# Reading a Binding Site: A Nanobody Against a YafQ-Family Toxin

D31 is the odd residue out on this target: a lone acid on a surface rich in lysines, with R7 adding more positive charge. Around it lie greasy patches (I4, I6, L16, I33, L92) and polar or small residues (Q8, S27, A30, Q34). A binder must therefore satisfy charge, grease and hydrogen bonding side by side.

The target is a YafQ family toxin from Levilactobacillus, the toxin half of a type II toxin-antitoxin system. All structures and binding effects below are computed from modelled interfaces; none has been measured.

Target sequence: MTKIKIRQTRTFKRELKTLGKQHYPVSLIADCIQAIVTKDNAKKARIHDHALQGQWQGFREFHPARLQKHHGHYDGWIVIYQIDQSILTLTLVTTGSHDVLRIKKKSSF

The binder is a nanobody, which meets its target mainly through three loops, CDR1, CDR2 and CDR3. Residues are numbered sequentially along each chain. Each variant is compared with the baseline, the best design so far. The first baseline has no dependable modelled pose, so its contacts cannot be listed.

Starting binder sequence: QVQLVESGGGLVQVGGSLRLSCVVSGSIEDLFLIGWYRQAPGKRREMVADIFSGGIIDYAGSVKGRFTISRDNAKKTSYLQMNNVKPEDTGVYYCRLLDDSFYWGQGTQVTVSS

Predicted structure:
Amino acid sequence: MTKIKIRQTRTFKRELKTLGKQHYPVSLIADCIQAIVTKDNAKKARIHDHALQGQWQGFREFHPARLQKHHGHYDGWIVIYQIDQSILTLTLVTTGSHDVLRIKKKSSF
Amino acid sequence: QVQLVESGGGLVQVGGSLRLSCVVSGSIEDLFLIGWYRQAPGKRREMVADIFSGGIIDYAGSVKGRFTISRDNAKKTSYLQMNNVKPEDTGVYYCRLLDDSFYWGQGTQVTVSS
């Protein structure tokens, strides 16, 4: 079984706490990460796991709410992450609305 | 090499209480997630409670208000306190980590009887 280390930026930890207090279904992130790490292609497609472009090149995003049957309420919620195969590490970088992509710079991470 | 051992399962009467423990061989302070899942006979495995880095906790709706997840970083242990148990709580309870391991241990059986 492939072993991969899960890391979080300080920003992600803070944002996750905020979303949890706002009652977002944050446990879905765990299922999404499991799908990514185990290469479950059906679930990866369902959450729209994909590479980002432009200033976020080298990073990836997914939509955790798409694991739910009725996901429209939280569909704008994304998680941005980076995976480094050379050190077998997945880093959770930032989470929130798509405004995250416009406001934050990858160099901050 | 993270390892986990669940314990504390057993027979409990409806309305009673039971405390499950998950001892982890490594540090749990920096883990993204430590949590509890359960599987009843003939049903899919379901999330019961997760505790995230930074202390955010999420519960399944069916256990909210009755179960409490906690952790003791010094003892490298997560606890699931099950109060006011119902027949629907019967099943095998698994601890999970989402850091170094995506496996289910042997689990600990909880049987709720009237």

## 1. F32A/D50N/I56W/D99V

These substitutions span all three loops: F32 in CDR1, D50 and I56 in CDR2, D99 in CDR3. What the old residues touch is unknown.

The variant is a poorer predicted binder, and the baseline stands. It has no reliable pose either. One possible factor is F32A, which trades a large aromatic ring for a methyl group, but four changes arrive together and none can be singled out.

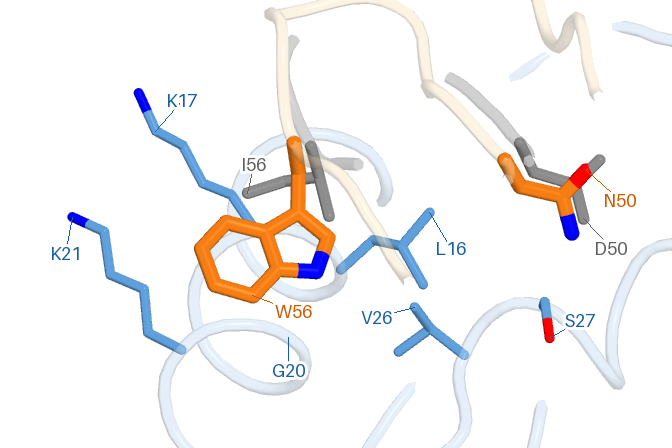
The substitutions I56W and D50N, shown with target residues L16, K17, G20, K21, V26 and S27; old side chains are gray, new ones orange and target residues blue. Dashes in these pictures mark polar contacts in a single prediction; the text follows the consensus of the predictions, so the two can differ.

## 2. D30E/L31V/R96G

D30 and L31 sit in CDR1, R96 in CDR3. The baseline still offers no trustworthy contacts for them.

This combination is predicted to diminish binding, so it is dropped. The new pose is also uncertain. R96G removes a positive charge that could suit the acidic D31 of the target; that is a plausible cost, not a demonstrated one.

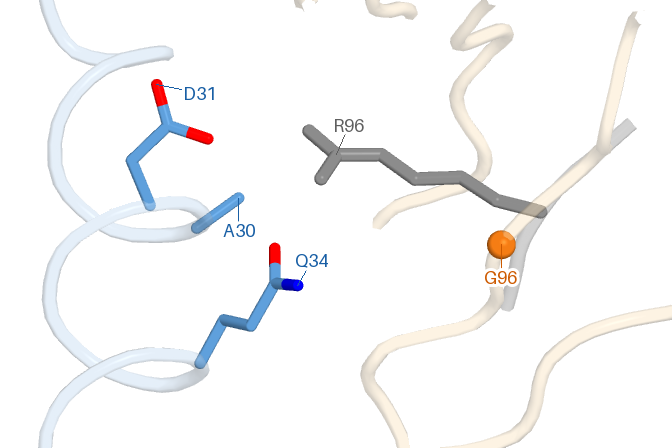
The substitution R96G, shown with target residues A30, D31 and Q34.

## 3. L98D

A single substitution in CDR3 replaces greasy L98 with an acid. The old contacts remain unknown.

The change is predicted to be harmful, and the baseline is kept. No reliable pose emerges, but with only one edit the effect belongs to L98D itself. Probably a charged group is a bad exchange for a hydrophobic one here.

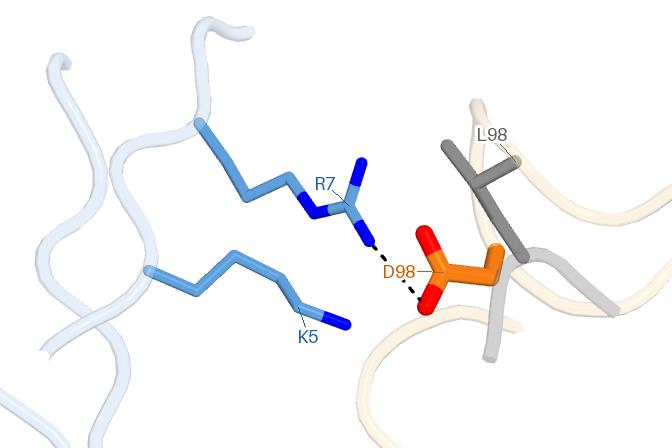
The substitution L98D, with the old binder laid onto the new pose, near target residues K5 and R7.

## 4. S53F/I56L/D99E/F102Y

S53 and I56 are in CDR2, D99 and F102 in CDR3. I56L and D99E are conservative, F102Y adds a hydroxyl, and S53F puts a large ring in place of a small polar group.

The modelled interface deteriorates, and the baseline is unchanged. With neither pose dependable, contacts cannot explain the result; the bulk of S53F is one candidate.

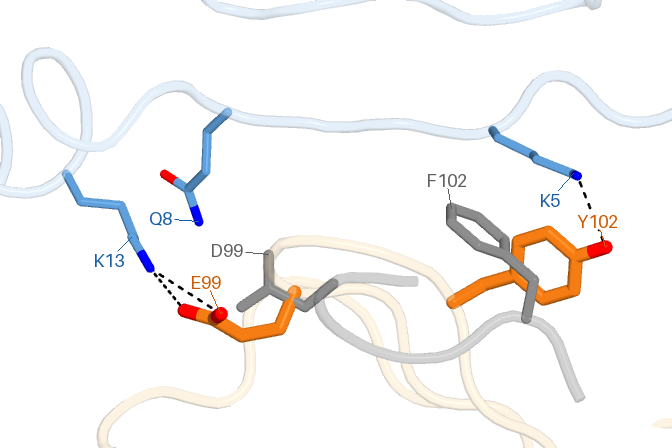
The substitutions F102Y and D99E, with the old binder laid onto the new pose, near target residues K5, Q8 and K13.

## 5. G54T/I56V/D100T

G54 and I56 lie in CDR2, D100 in CDR3. Their earlier contacts are not known.

This variant is a far better predicted binder and becomes the new baseline, now with a confident pose. T54 rests against the target's K13, V56 against L16 and K17, and the backbone of T100 hydrogen-bonds to the backbone of I4. Threonine gives position 54 a side chain that glycine lacks, which may help, though the gain belongs to the trio.

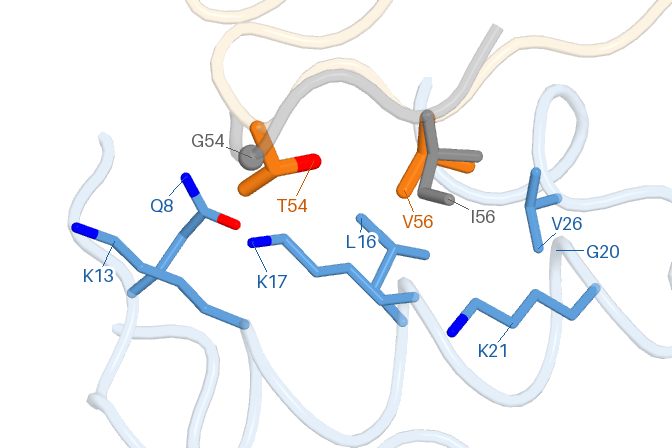
The substitutions I56V and G54T, shown with target residues Q8, K13, L16, K17, G20, K21 and V26.

## 6. F32L/D58Y/L98Y/F102H

Now the old contacts are visible. F32 lies against the target's I6, Q8, I33 and L92; L98 against I6, A30 and I33; F102 against I33 and Q34. In CDR2, D58 touches V26 and S27 and hydrogen-bonds to both the side chain and the backbone of S27.

The combination is predicted to diminish binding severely, and the baseline holds. No dependable pose survives. F32L gives up an aromatic ring in a greasy pocket, a likely contributor among several.

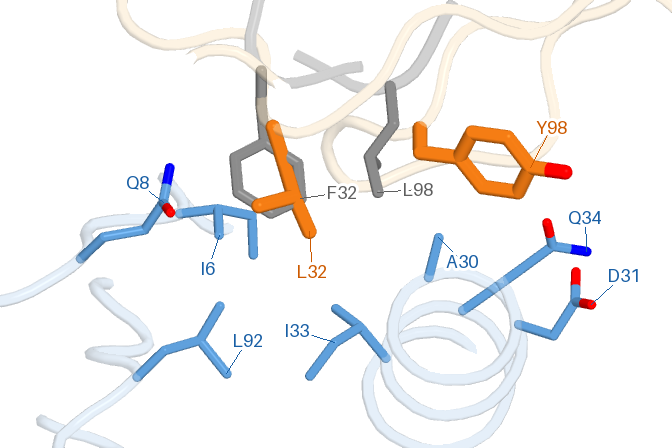
The substitutions F32L and L98Y, shown with target residues I6, Q8, A30, D31, I33, Q34 and L92.

## 7. D99F/T100L/F102H

All three are in CDR3. D99 only grazes the target's I4 and I6, T100 holds its backbone hydrogen bond with I4, and F102 covers I33 and Q34.

The variant is a far poorer predicted binder and is not carried forward. This time a pose remains: F99 does settle against I4 and I6, but L100 has no steady contact and H102 merely brushes Q34. The added aromatic contact apparently does not repay those losses.

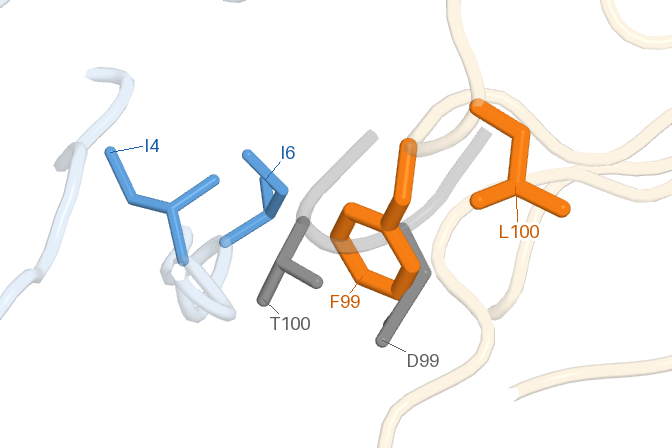
The substitutions D99F and T100L, with the old binder laid onto the new pose, near target residues I4 and I6.

## 8. E29Y/S53T/D58N/F102H

In CDR1, E29 forms a salt bridge with the target's K5. S53 lightly touches Q8, D58 makes its contacts with V26 and S27, and F102 again covers I33 and Q34.

Together these substitutions are predicted to be very harmful, so the baseline remains. The pose is lost. E29Y removes a negative charge facing a lysine, a reasonable suspect, but the shares cannot be separated.

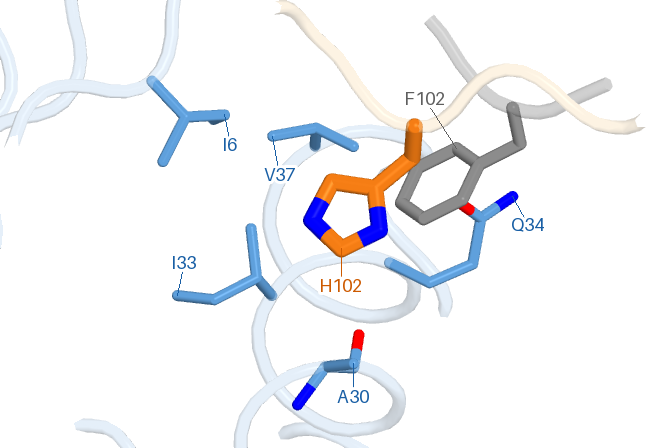
The substitution F102H, shown with target residues I6, A30, I33, Q34 and V37.

## 9. S53N

One CDR2 substitution exchanges a small hydroxyl side chain for a longer amide. S53 has only a slight contact with the target's Q8.

The change is predicted to boost binding, and N53 joins the baseline. It now hydrogen-bonds to Q8. As the only edit, S53N earns the credit; the likely reason is that its larger polar group suits a polar partner.

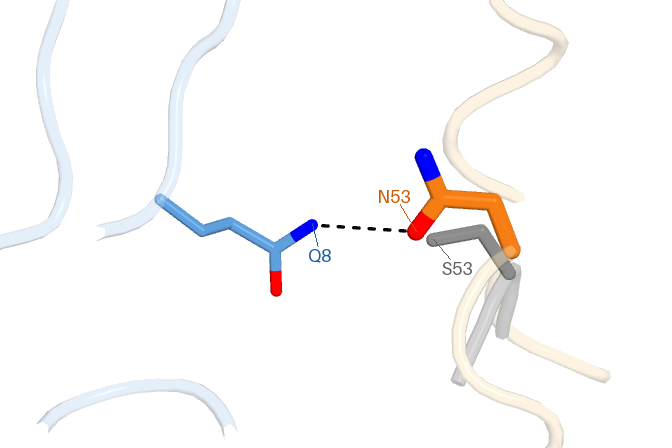
The substitution S53N, shown with target residue Q8.

## 10. N53V/D99Q/F102S

N53 hydrogen-bonds to the target's Q8, D99 grazes I4 and I6, and F102 lies on I33 and Q34.

Predicted binding falls sharply, and the variant is set aside. No reliable pose is left to inspect. Valine has no polar side-chain group with which to answer Q8, which may explain part of the loss; F102S and D99Q may matter too.

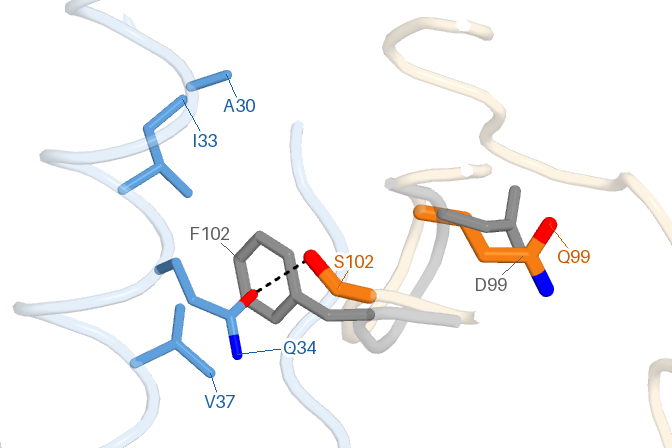
The substitutions F102S and D99Q, shown with target residues A30, I33, Q34 and V37.

## 11. E29D/L31M/L33N/D58Y

Three changes fall in CDR1 and one in CDR2. In the current baseline E29 only skims the target's K5, L31 touches nothing steadily, and L33 brushes A30. D58 contacts P25, V26 and S27, with hydrogen bonds to the side chain of S27 and to the backbones of V26 and S27.

The modelled interface improves, and all four substitutions enter the baseline. D29 forms a salt bridge with R7, N33 sits against A30, and Y58 spreads over Y24, P25 and S27. M31 still has no steady contact, and F32 loses I33. Tyrosine's aromatic surface may compensate for the lost hydrogen bonds of D58. D58Y also featured in variant 6, so its effect depends on its company or is outweighed there.

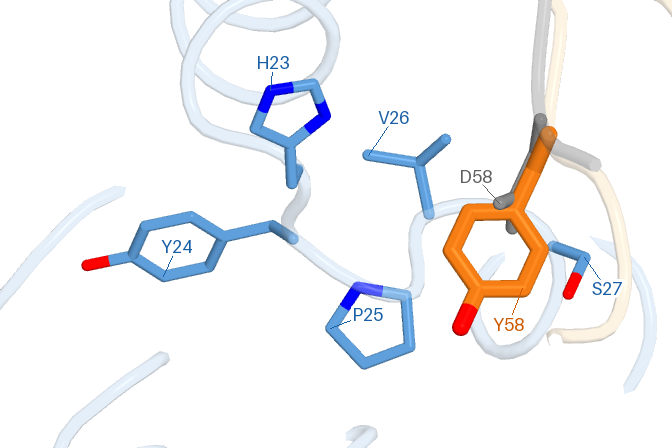
The substitution D58Y, shown with target residues H23, Y24, P25, V26 and S27.

## 12. N33Y/N53F/D99P/Y103L

N33 rests on the target's A30, N53 hydrogen-bonds to Q8, D99 grazes I4 and I6, and Y103 lightly meets K3.

This is a far poorer predicted binder, and the baseline stays put. Y33 keeps A30, and P99 gains contact with I6, including a backbone-to-backbone hydrogen bond. But F53 and L103 have no steady contacts, and elsewhere D30 loses a salt bridge with R7, V56 loses L16 and K64 loses a hydrogen bond to H23. F52 gains S27 and F102 gains V37. The lost polar and charged contacts probably outweigh the gains.

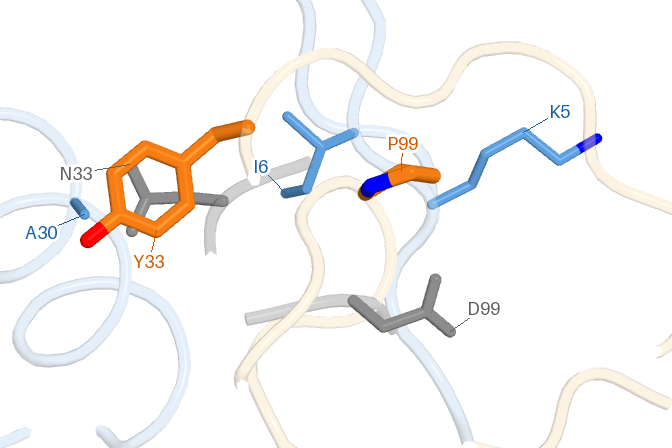
The substitutions D99P and N33Y, shown with target residues K5, I6 and A30.

## 13. D29N/Y58H/T100V

D29 holds its salt bridge with the target's R7. Y58 covers Y24, P25 and S27. T100 lies against K3 and I4 and keeps its backbone hydrogen bond with I4.

The trio is predicted to weaken binding greatly, and none of it is kept. The pose is no longer dependable. D29N is nearly the same size but uncharged, so losing the attraction to R7 is a plausible part of the cost.

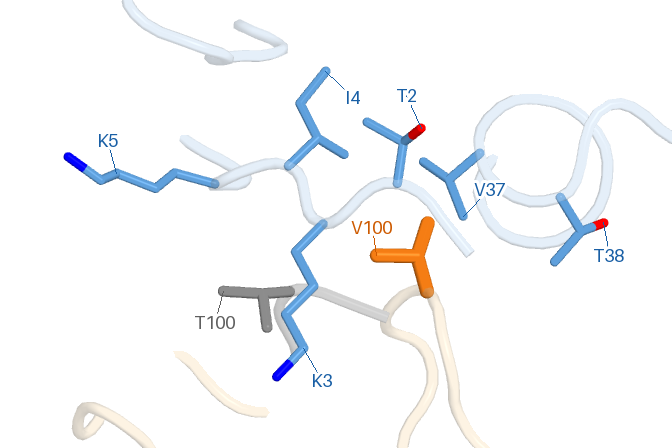
The substitution T100V, with the variant laid onto the earlier design's pose, near target residues T2, K3, I4, K5, V37 and T38.

## 14. N53V/T54M/R96K/D99Y

N53 bonds to the target's Q8 and T54 sits on K13. In CDR3, R96 forms a salt bridge with D31 and a hydrogen bond to Q34, while D99 grazes I4 and I6.

The modelled interface deteriorates badly, leaving the baseline in place. No firm pose results. R96K preserves the positive charge, so charge alone gives no simple account; N53V again removes the polar partner for Q8, a possible factor.

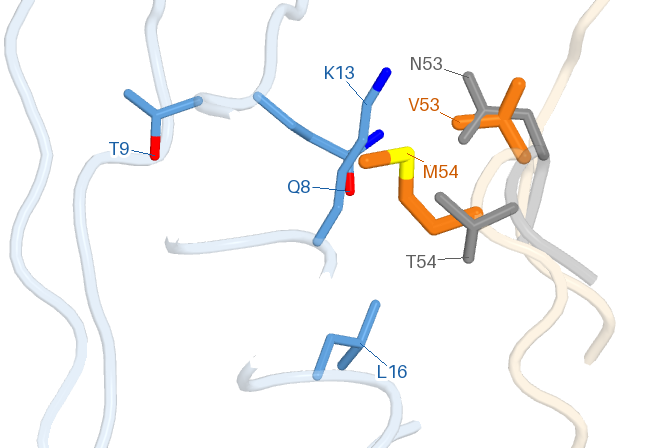
The substitutions T54M and N53V, with the variant laid onto the earlier design's pose, near target residues Q8, T9, K13 and L16.

## 15. D29Q/N53H/Y58E

The old residues are D29, paired with the target's R7; N53, bonded to Q8; and Y58, resting on Y24, P25 and S27.

The variant is predicted to bind far less well, and the baseline persists. Its pose is uncertain. Y58E swaps a broad aromatic surface for a charged chain, which may suit Y24 and P25 poorly, but D29Q also discards a useful charge.

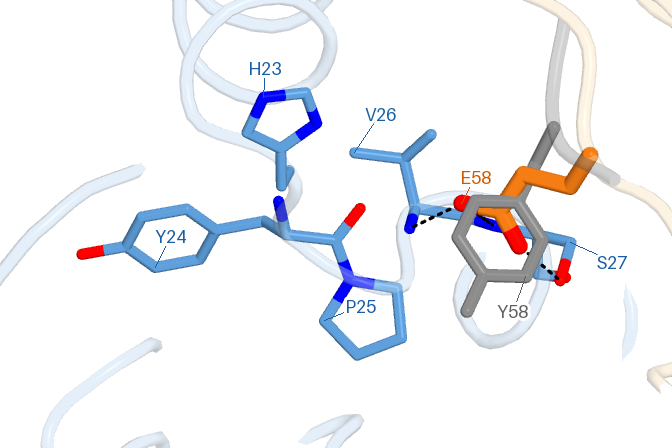
The substitution Y58E, shown with target residues H23, Y24, P25, V26 and S27.

## 16. F102I

A lone CDR3 substitution replaces an aromatic side chain with a branched aliphatic one. F102 now lies against the target's Q34 and T38.

The change is predicted to be harmless: binding is about the same, and F102 is retained. I102 keeps Q34 and exchanges T38 for V37. Both side chains are hydrophobic, which may be what matters most here.

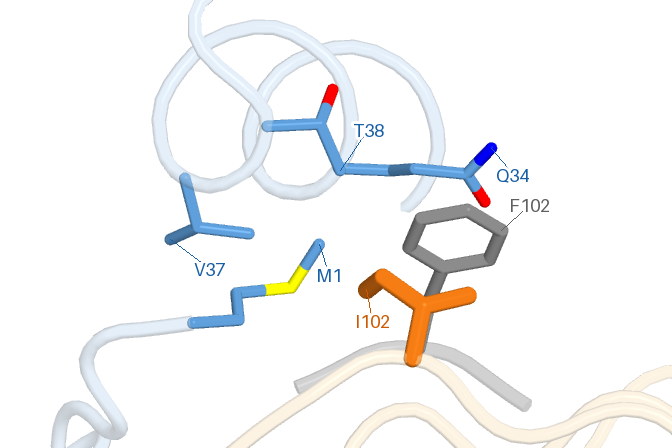
The substitution F102I, shown with target residues M1, Q34, V37 and T38.

## 17. F32N/D50R/D99E/T100S

F32 covers the target's I6, Q8 and L92, and D50 sits against S27. D99 grazes I4 and I6, while T100 contacts K3 and I4 and holds the backbone bond to I4.

Together they are predicted to be severely harmful, and the baseline is untouched. The pose is lost. F32N places a small polar group where an aromatic ring met I6 and L92, a likely but unisolated cause.

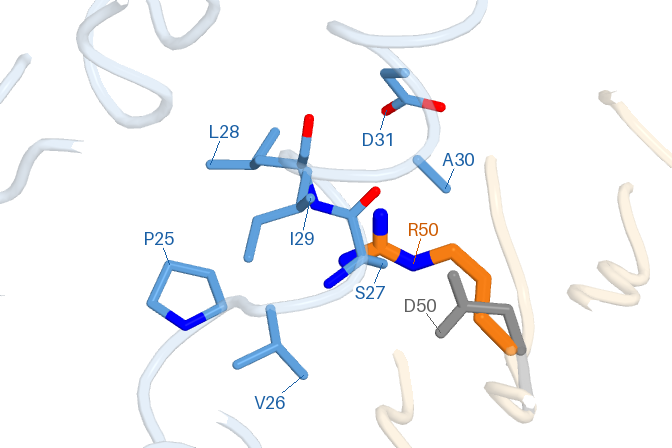
The substitution D50R, with the variant laid onto the earlier design's pose, near target residues P25, V26, S27, L28, I29, A30 and D31.

## 18. D50S/S101P/F102M

D50 touches the target's S27, S101 makes slight contact with M1, and F102 covers Q34 and T38.

This variant is a much poorer predicted binder, so the baseline is again retained. No dependable pose remains, and the old contacts do not show which change does the damage. D50S does remove a negative charge near a largely basic surface, which may contribute.

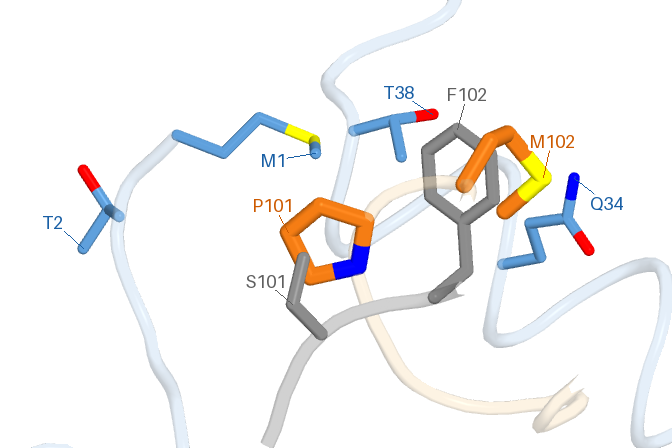
The substitutions F102M and S101P, with the variant laid onto the earlier design's pose, near target residues M1, T2, Q34 and T38.

## The final design

The best predicted design is the baseline set by variant 11. It carries G54T/I56V/D100T, S53N and E29D/L31M/L33N/D58Y, and is a far better predicted binder than the start.

Final binder sequence: QVQLVESGGGLVQVGGSLRLSCVVSGSIDDMFNIGWYRQAPGKRREMVADIFNTGVIYYAGSVKGRFTISRDNAKKTSYLQMNNVKPEDTGVYYCRLLDTSFYWGQGTQVTVSS

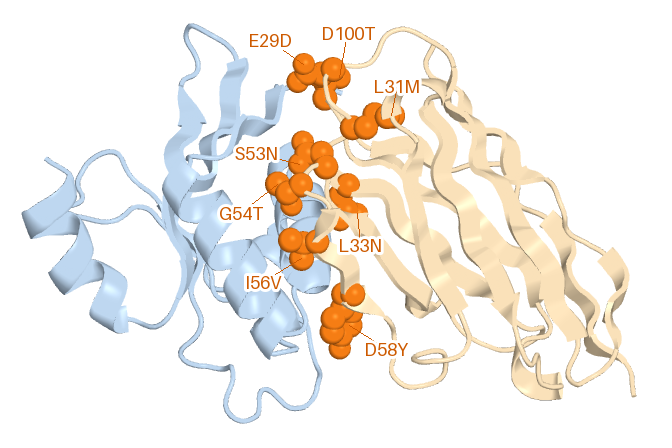
The whole final complex, with the target pale blue, the binder pale orange and the side chains that differ from the start as orange spheres.

## What this target wants from a binder

The predictions favor acids in CDR1 facing R7: D29 and D30 both pair with it in the final model. Replacing D29 with a neutral amide accompanies large predicted losses, though always alongside other edits.

Position 32 appears to want an aromatic ring against I6, Q8 and L92; alanine, leucine and asparagine all appear in losing combinations. Position 98 wants grease for I6, A30 and I33, and here the evidence is cleaner, since L98D is harmful alone. Position 102 tolerates phenylalanine or isoleucine, whereas histidine and serine appear only in losing groups.

In CDR2, N53 is the best-supported choice, because S53N helps alone and gains Q8. T54 and V56 suit K13, L16 and K17, but their benefit came as a package with T100. Y58 offers aromatic surface to Y24 and P25; its value depends on context. D50 is best left alone, as every replacement tried sits in a losing set.

R96 answers D31, the site's lone acid, and also reaches Q34; neither glycine nor lysine fares well in company. T100 keeps a backbone link to I4 that is worth protecting. Finally, D99 makes little contact, yet no combination replacing it succeeds, so a weak contact is not a licence to change a residue.